# Side-chain swaps in a nanobody against a GIY-YIG nuclease

The target is a bacterial GIY-YIG nuclease family protein.

Target sequence: MKLKRCIKDSKWRKALSDVYGVYVITDKNTGKQYVGSAYGENGIFGRWSAYLKKDGYDSNEYPNTKFRTLIKEEGFKYIENNFQYAIIEIFPKSELGKNKALDREKYWKKVLRTFENGYNAN

Starting nanobody, numbered sequentially: QVQLVESGGGLVQAGGSLRLSCAASGRTSSIGTVGWFRQAPGKEREFVAAILLNLGLTYYADSVKGRFTISRDNAKNTVYLQMNSLKPEDTAVYYCAADPLIELFGKSESDYNYWGQGTQVTVSS

Structure prediction before any mutation:
Amino acid sequence: MKLKRCIKDSKWRKALSDVYGVYVITDKNTGKQYVGSAYGENGIFGRWSAYLKKDGYDSNEYPNTKFRTLIKEEGFKYIENNFQYAIIEIFPKSELGKNKALDREKYWKKVLRTFENGYNAN
Amino acid sequence: QVQLVESGGGLVQAGGSLRLSCAASGRTSSIGTVGWFRQAPGKEREFVAAILLNLGLTYYADSVKGRFTISRDNAKNTVYLQMNSLKPEDTAVYYCAADPLIELFGKSESDYNYWGQGTQVTVSS
Repeated sequence: MKLKRCIKDSKWRKALSDVYGVYVITDKNTGKQYVGSAYGENGIFGRWSAYLKKDGYDSNEYPNTKFRTLIKEEGFKYIENNFQYAIIEIFPKSELGKNKALDREKYWKKVLRTFENGYNAN
Repeated sequence: QVQLVESGGGLVQAGGSLRLSCAASGRTSSIGTVGWFRQAPGKEREFVAAILLNLGLTYYADSVKGRFTISRDNAKNTVYLQMNSLKPEDTAVYYCAADPLIELFGKSESDYNYWGQGTQVTVSS
């Protein structure tokens, strides 16, 4: 899984922790996409680390019925085998950068139609 | 809308060094990833190295790790491939490729939208 390699490498950890951003997850098997943003203390690294487990995709704190259904029907191995992760835009770790990440997340959800045709559930 | 032009290829003896350049023009502000691929005669095009421009992160094919270094000129839209300790099996046409996304370890041709025309590297024994 490419994501595990990214998270384990100290250079990648540092670089991804130092930025906020908007990212896309693509299901290579179906072409369906999910748009998210990262603006927490550990930037993109922190958010992407959560994606190593089921709870990063669907949890009580961050419910997503589309990911829940996918994991129920196909198992977490499907995600490990088929999901690809890419960054669309990077922003500085600041209040302005957080605001930009949130605004651009909305923009890309609309452009890519991820609520209608992808994995965004809200 | 992005054009890529490779340069720096040529003939070199085994053990030698060569530096390839990939110059980008057009809508270059949207490029997130630049990679190098190579194709030896009768073989499929294979991944060599890539750089994530805004993050400065790099990754390499196992066959070139420790010998090749990908880098960028921060002041120019140019990416370099420094090739050291060259071997006859490094002989190939080298292609520069680019993609608007910062792809996590993108090593397939399909991960890259823009391609250059290629530059020949020949390593003699």

All structures and outcomes here come from prediction, not from measurement.

## Mutant 1: L52→A and L57→F

In the starting nanobody, our first reference, CDR2 residue L52 rests on target W12, and L57 on target K11, W12 and A15. With these swaps, the binder is predicted to bind far less avidly. No reliable pose emerges. Alanine could uncover W12, or phenylalanine could crowd its helix.

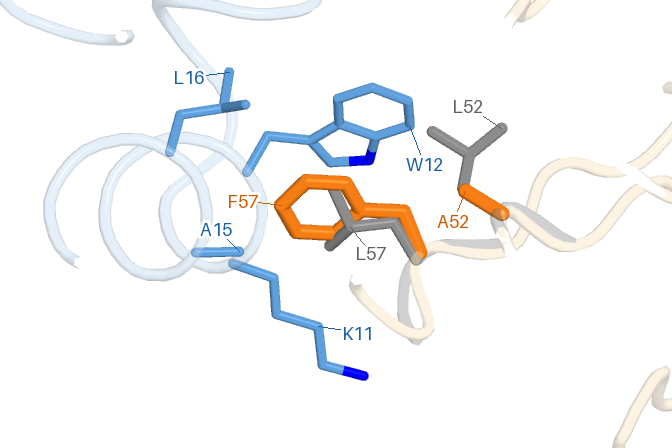
L57→F and L52→A laid onto the earlier pose, with old side chains gray, new ones orange and target K11, W12, A15 and L16 blue. In every panel, a dashed line is a polar contact in that particular model; the text follows the consensus of the predictions, so the two can differ.

## Mutant 2: L52→S and F105→W

Binder L52 touches target W12, as does F105 in CDR3, which also meets target K2, R5 and C6. Against the reference, the pair is predicted to make a much poorer binder. Its placement is uncertain, so lost hydrophobic contact at 52 and excess bulk at 105 are only guesses.

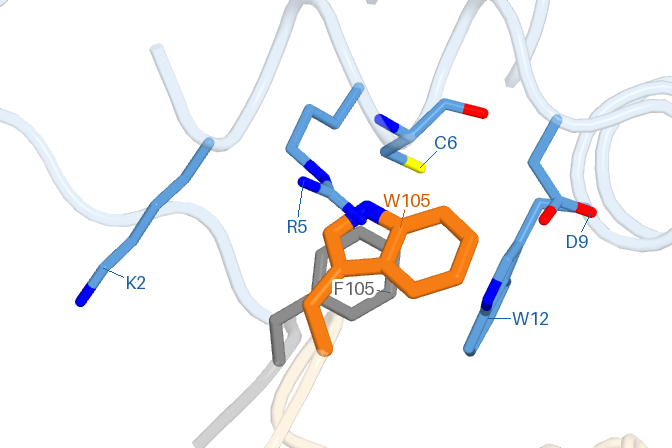
F105→W beside target K2, R5, C6 and W12.

## Mutant 3: Y59→H and E103→Q

Binder Y59 lies against target W12, and E103 hydrogen-bonds to target Q84. If both swaps are applied, binding is expected to go down. H59 still meets W12, but Q103 only grazes target A86. Binder F105 also loses its hydrogen bond to target K2 and its packing on R5 and W12. Apparently nothing offsets these losses.

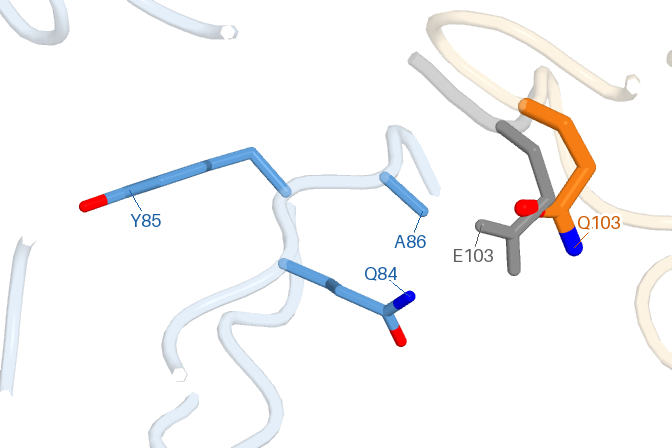
E103→Q with target Q84, Y85 and A86.

## Mutant 4: E103→L and K107→R

Binder E103 bonds to target Q84, while K107 sits near the like charge of target R5. In this variant, the modelled interaction is strengthened, and it becomes the reference.

L103 only brushes target A86, and R107 has no steady partner. Their neighbours rearrange: binder L104 gains target I87, and F105 trades its K2 hydrogen bond and R5 and W12 contacts for target L3 and Y85. Repacking or reduced repulsion could explain the gain, though arginine keeps the positive charge.

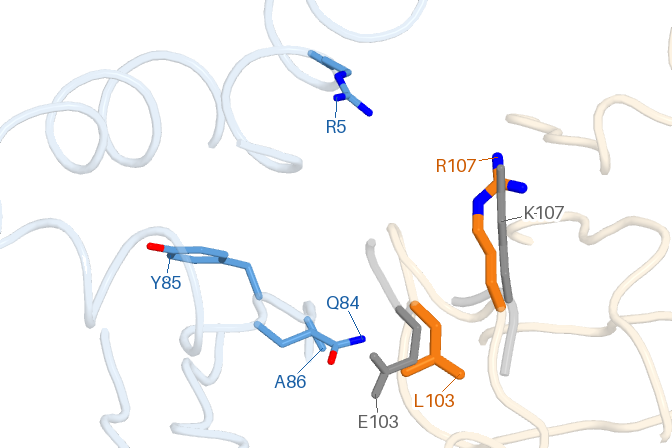
E103→L and K107→R with target R5, Q84, Y85 and A86.

## Mutant 5: L55→P and Y59→W

In CDR2, L55 contacts target I90 and Y59 contacts target W12. Swapping in proline and tryptophan is predicted to leave a far weaker binder. There is no dependable pose to inspect. Proline restricts the backbone and might distort the loop, while tryptophan might not fit.

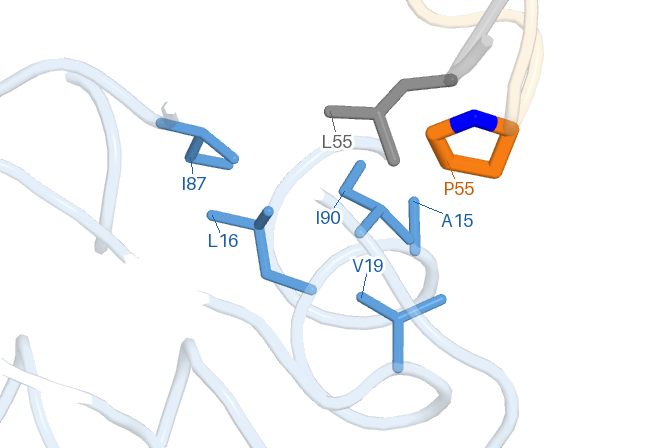
L55→P near target A15, L16, V19 and I90.

## Mutant 6: L57→F and F105→S

Binder L57 covers target K11, W12 and A15, and F105 now covers target K2, L3, C6 and Y85. Following the swaps, the complex shows severely impaired predicted binding. The binder finds no convincing position, perhaps because serine removes hydrophobic surface or the ring at 57 fits poorly.

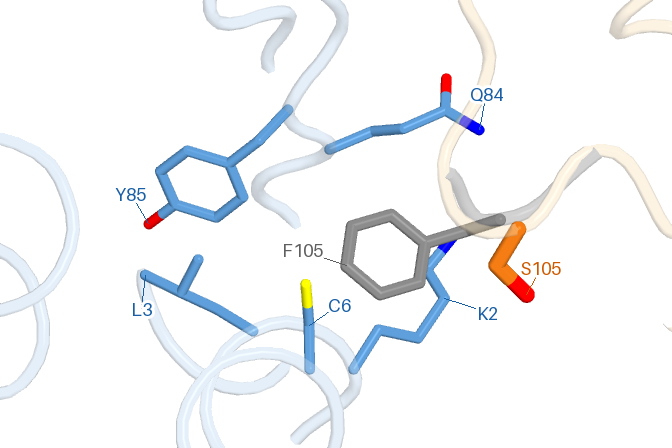
F105→S among target K2, L3, C6 and Y85.

## Mutant 7: L104→F and F105→S

Binder L104 sits in a pocket of target C6, W12, L16, W48 and I87, with F105 alongside on target K2, L3, C6 and Y85. With this pair, the binder is predicted to bind less avidly. F104 occupies the pocket and makes a backbone hydrogen bond with Y85, but S105 keeps only K2. Lost packing at 105 is a plausible cause, although neither swap is tested alone.

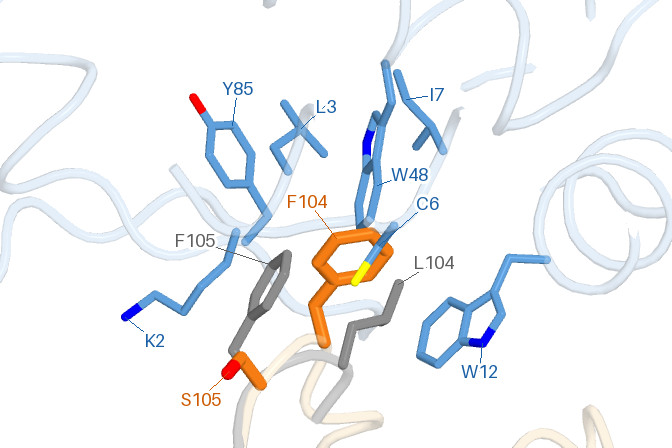
L104→F and F105→S with target K2, L3, C6, W12, W48 and Y85.

## Mutant 8: N54→K, F105→L and Y112→F

Binder N54 and Y112 have no lasting target contacts, whereas F105 touches target K2, L3, C6 and Y85. Against the reference, the trio is predicted to give a better binder, and all three swaps carry forward.

L105 packs against target K2, C6 and W12 and regains the backbone hydrogen bond to K2, though binder L104 loses target I87. K54 skims target I90, and F112 stays unengaged. Leucine may suit this helical surface better, but the credit cannot be divided.

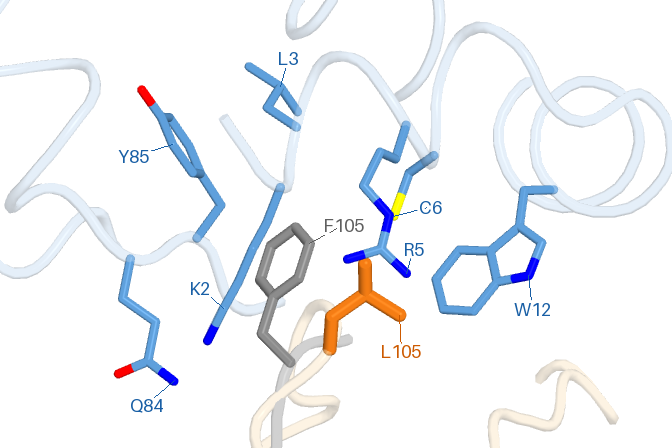
F105→L with target K2, L3, C6, W12 and Y85.

## Mutant 9: L55→V and L57→I

Binder L55 leans on target I90, and L57 on target K11, W12 and A15. If these swaps are applied, computed binding drops sharply. V55 makes only glancing contacts, I57 loses K11, and binder Y59 comes off W12. Both replacements branch next to the backbone, which suggests that shape and reach matter here as well as hydrophobicity.

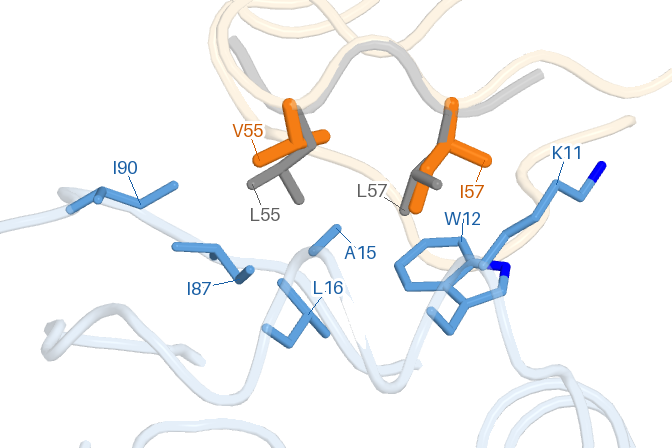
L57→I and L55→V with target K11, W12, A15 and I90.

## Mutant 10: L103→V, L105→Q and D111→Y

Binder L103 brushes the target's Q84–A86 strand, L105 meets target K2, C6 and W12, and D111 forms a salt bridge with target K28. In this variant, the predicted interaction is greatly weakened.

V103 packs against the strand and Y111 hydrogen-bonds to Q84. However, the salt bridge is gone, Q105 loses K2, and binder I102 loses target I90. The new contacts seem worth less than those given up.

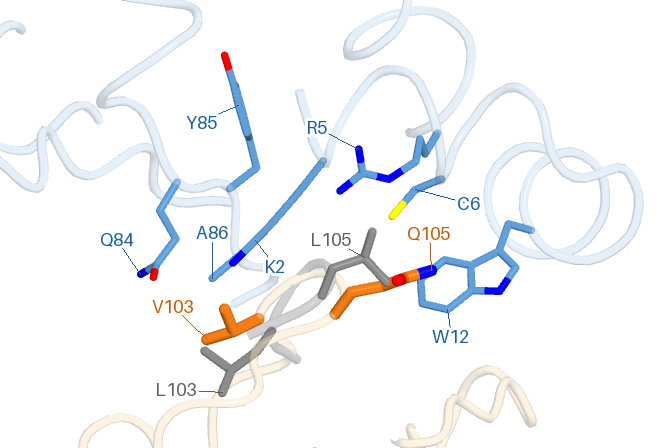
L105→Q and L103→V with target K2, C6, W12, Q84 and A86.

## Mutant 11: L103→M and L105→F

Binder L103 lightly touches target Q84, Y85 and A86, while L105 sits on target K2, C6 and W12. Swapping in methionine and phenylalanine is expected to leave about an equally good binder, so the reference stays. M103 settles onto Q84 and A86, and F105 keeps leucine's contacts while adding target R5. Both hydrophobic replacements seem tolerated, at least together.

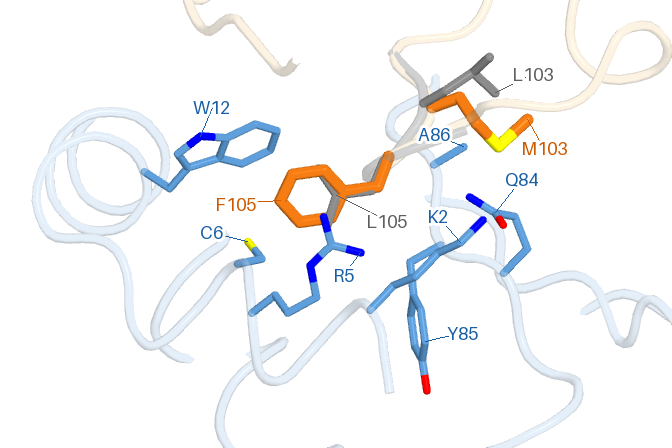
L105→F and L103→M with target K2, R5, C6, W12, Q84 and A86.

## Mutant 12: K54→N and L105→F

Binder K54 just reaches target I90, and L105 contacts target K2, C6 and W12. Following these two reversions, the modelled complex shows impaired binding. N54 still grazes I90, and F105 adds target R5 but lacks the backbone hydrogen bond to K2. Since mutant 11 tolerates F105, its effect may depend on context, or lysine at 54 may help in a way the contacts don't show.

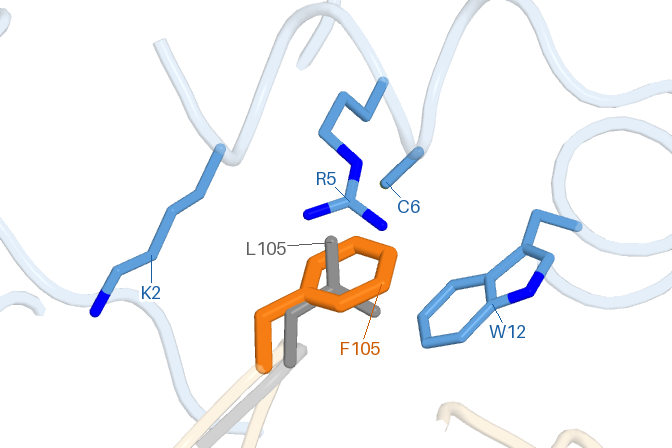
L105→F beside target K2, R5, C6 and W12.

## Mutant 13: L57→F and L105→Q

These binder leucines both touch target W12, with L57 also on target K11 and A15, and L105 on K2 and C6. With both replaced, the binder is expected to bind much less avidly. No trustworthy pose results. Every mutant carrying F57 has fared this way, which casts suspicion on the ring, though it always comes with another swap.

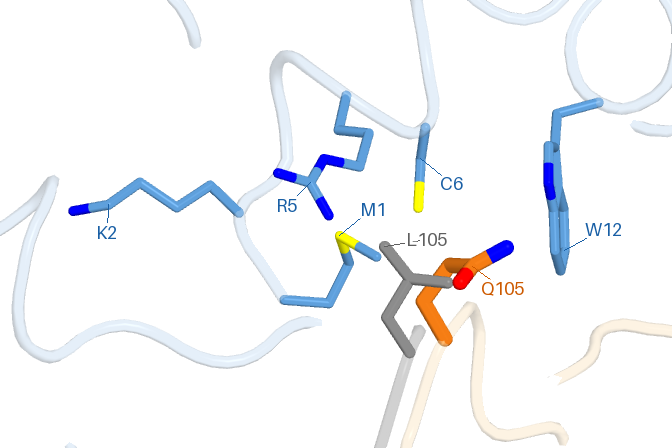
L105→Q near target K2, R5, C6 and W12.

## Mutant 14: D99→S and S108→E

In CDR3, D99 has no steady target partner, and S108 scarcely reaches target K28. Against the reference, these swaps are predicted to yield a better binder, which becomes the new reference. E108 forms a salt bridge with K28, while S99 makes no lasting contact. A longer, acidic side chain reaching the lysine is the likeliest explanation, but S99 could act through loop shape.

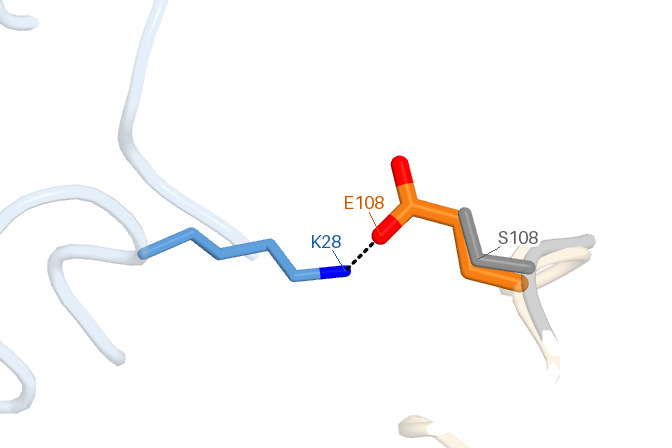
S108→E with target K28.

## Mutant 15: L57→N and Y59→Q

Binder L57 spans target K11, W12 and A15, and Y59 also presses on W12. If both are swapped, binding is expected to fall steeply. N57 retains only W12, Q59 hardly touches it, and binder L105 loses its hydrogen bond to target K2. Polar amides probably cover this helix face poorly.

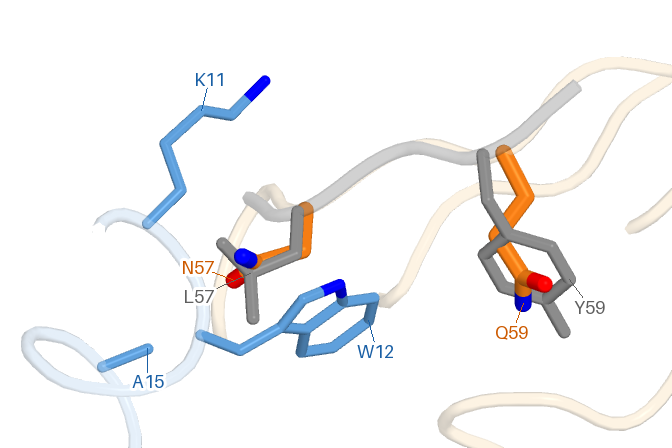
L57→N and Y59→Q with target K11, W12 and A15.

## Mutant 16: L103→W and S110→Q

Binder L103 skims target Y85 and A86, and S110 skims target K28. In this variant, the computed interaction is much weakened. W103 reaches target C6, W12, L16, W48, A86 and I87, while Q110 has no steady contact. Binder L105 loses its hydrogen bond to target K2, and E108 its bridge to K28. Tryptophan seems to invade the pocket used by binder L104 and shift the loop.

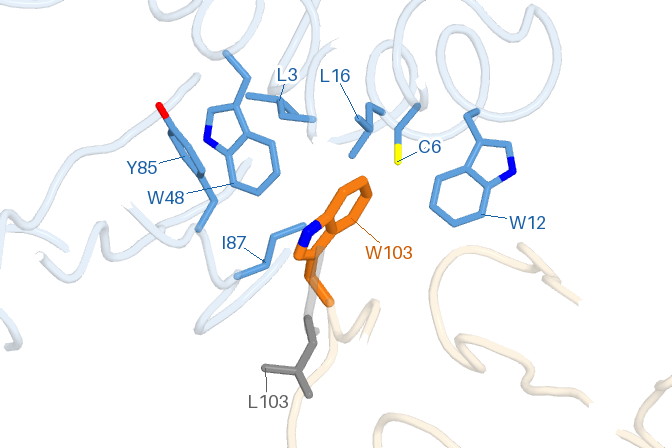
L103→W among target C6, W12, L16, W48 and I87.

## The best design and what the predictions favor

Mutant 14 is the best overall, with far better predicted binding than the start. It carries N54→K, D99→S, E103→L, F105→L, K107→R, S108→E and Y112→F.

Final sequence: QVQLVESGGGLVQAGGSLRLSCAASGRTSSIGTVGWFRQAPGKEREFVAAILLKLGLTYYADSVKGRFTISRDNAKNTVYLQMNSLKPEDTAVYYCAASPLILLLGREESDFNYWGQGTQVTVSS

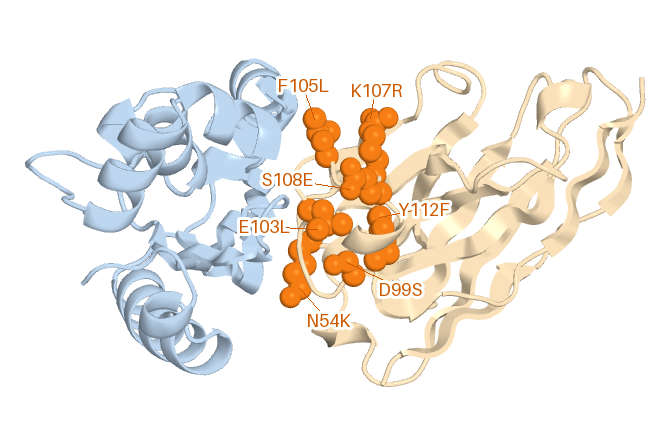
The whole final complex, with the target pale blue, the binder pale orange and side chains that differ from the start as orange spheres.

The predictions favor a hydrophobic CDR3 stretch paired with the target's strand. Binder I102 and L104 make backbone hydrogen bonds with target I87 and Y85, and L101 covers target A86 and I88. L104 fills the pocket around target C6, W12 and W48. Binder position 105 suits leucine, or phenylalanine in some settings, and 103 accepts leucine or methionine. Acidic residues at binder 108 and 111 complement target K28.

In CDR2, the predictions favor keeping L52, L57 and Y59 around target W12, and L55 against target I90. Every mutant that alters any of these four does worse, even with conservative replacements.

The predictions argue against small polar or amide side chains at 105, tryptophan at 103 or 105, phenylalanine at 57, proline at 55 and loss of the K28 salt bridges. Because the swaps always come in groups, these preferences are inferences, but they point to well-fitted, mostly leucine-sized hydrophobic side chains on the target's helices and strand, with acids facing its K28.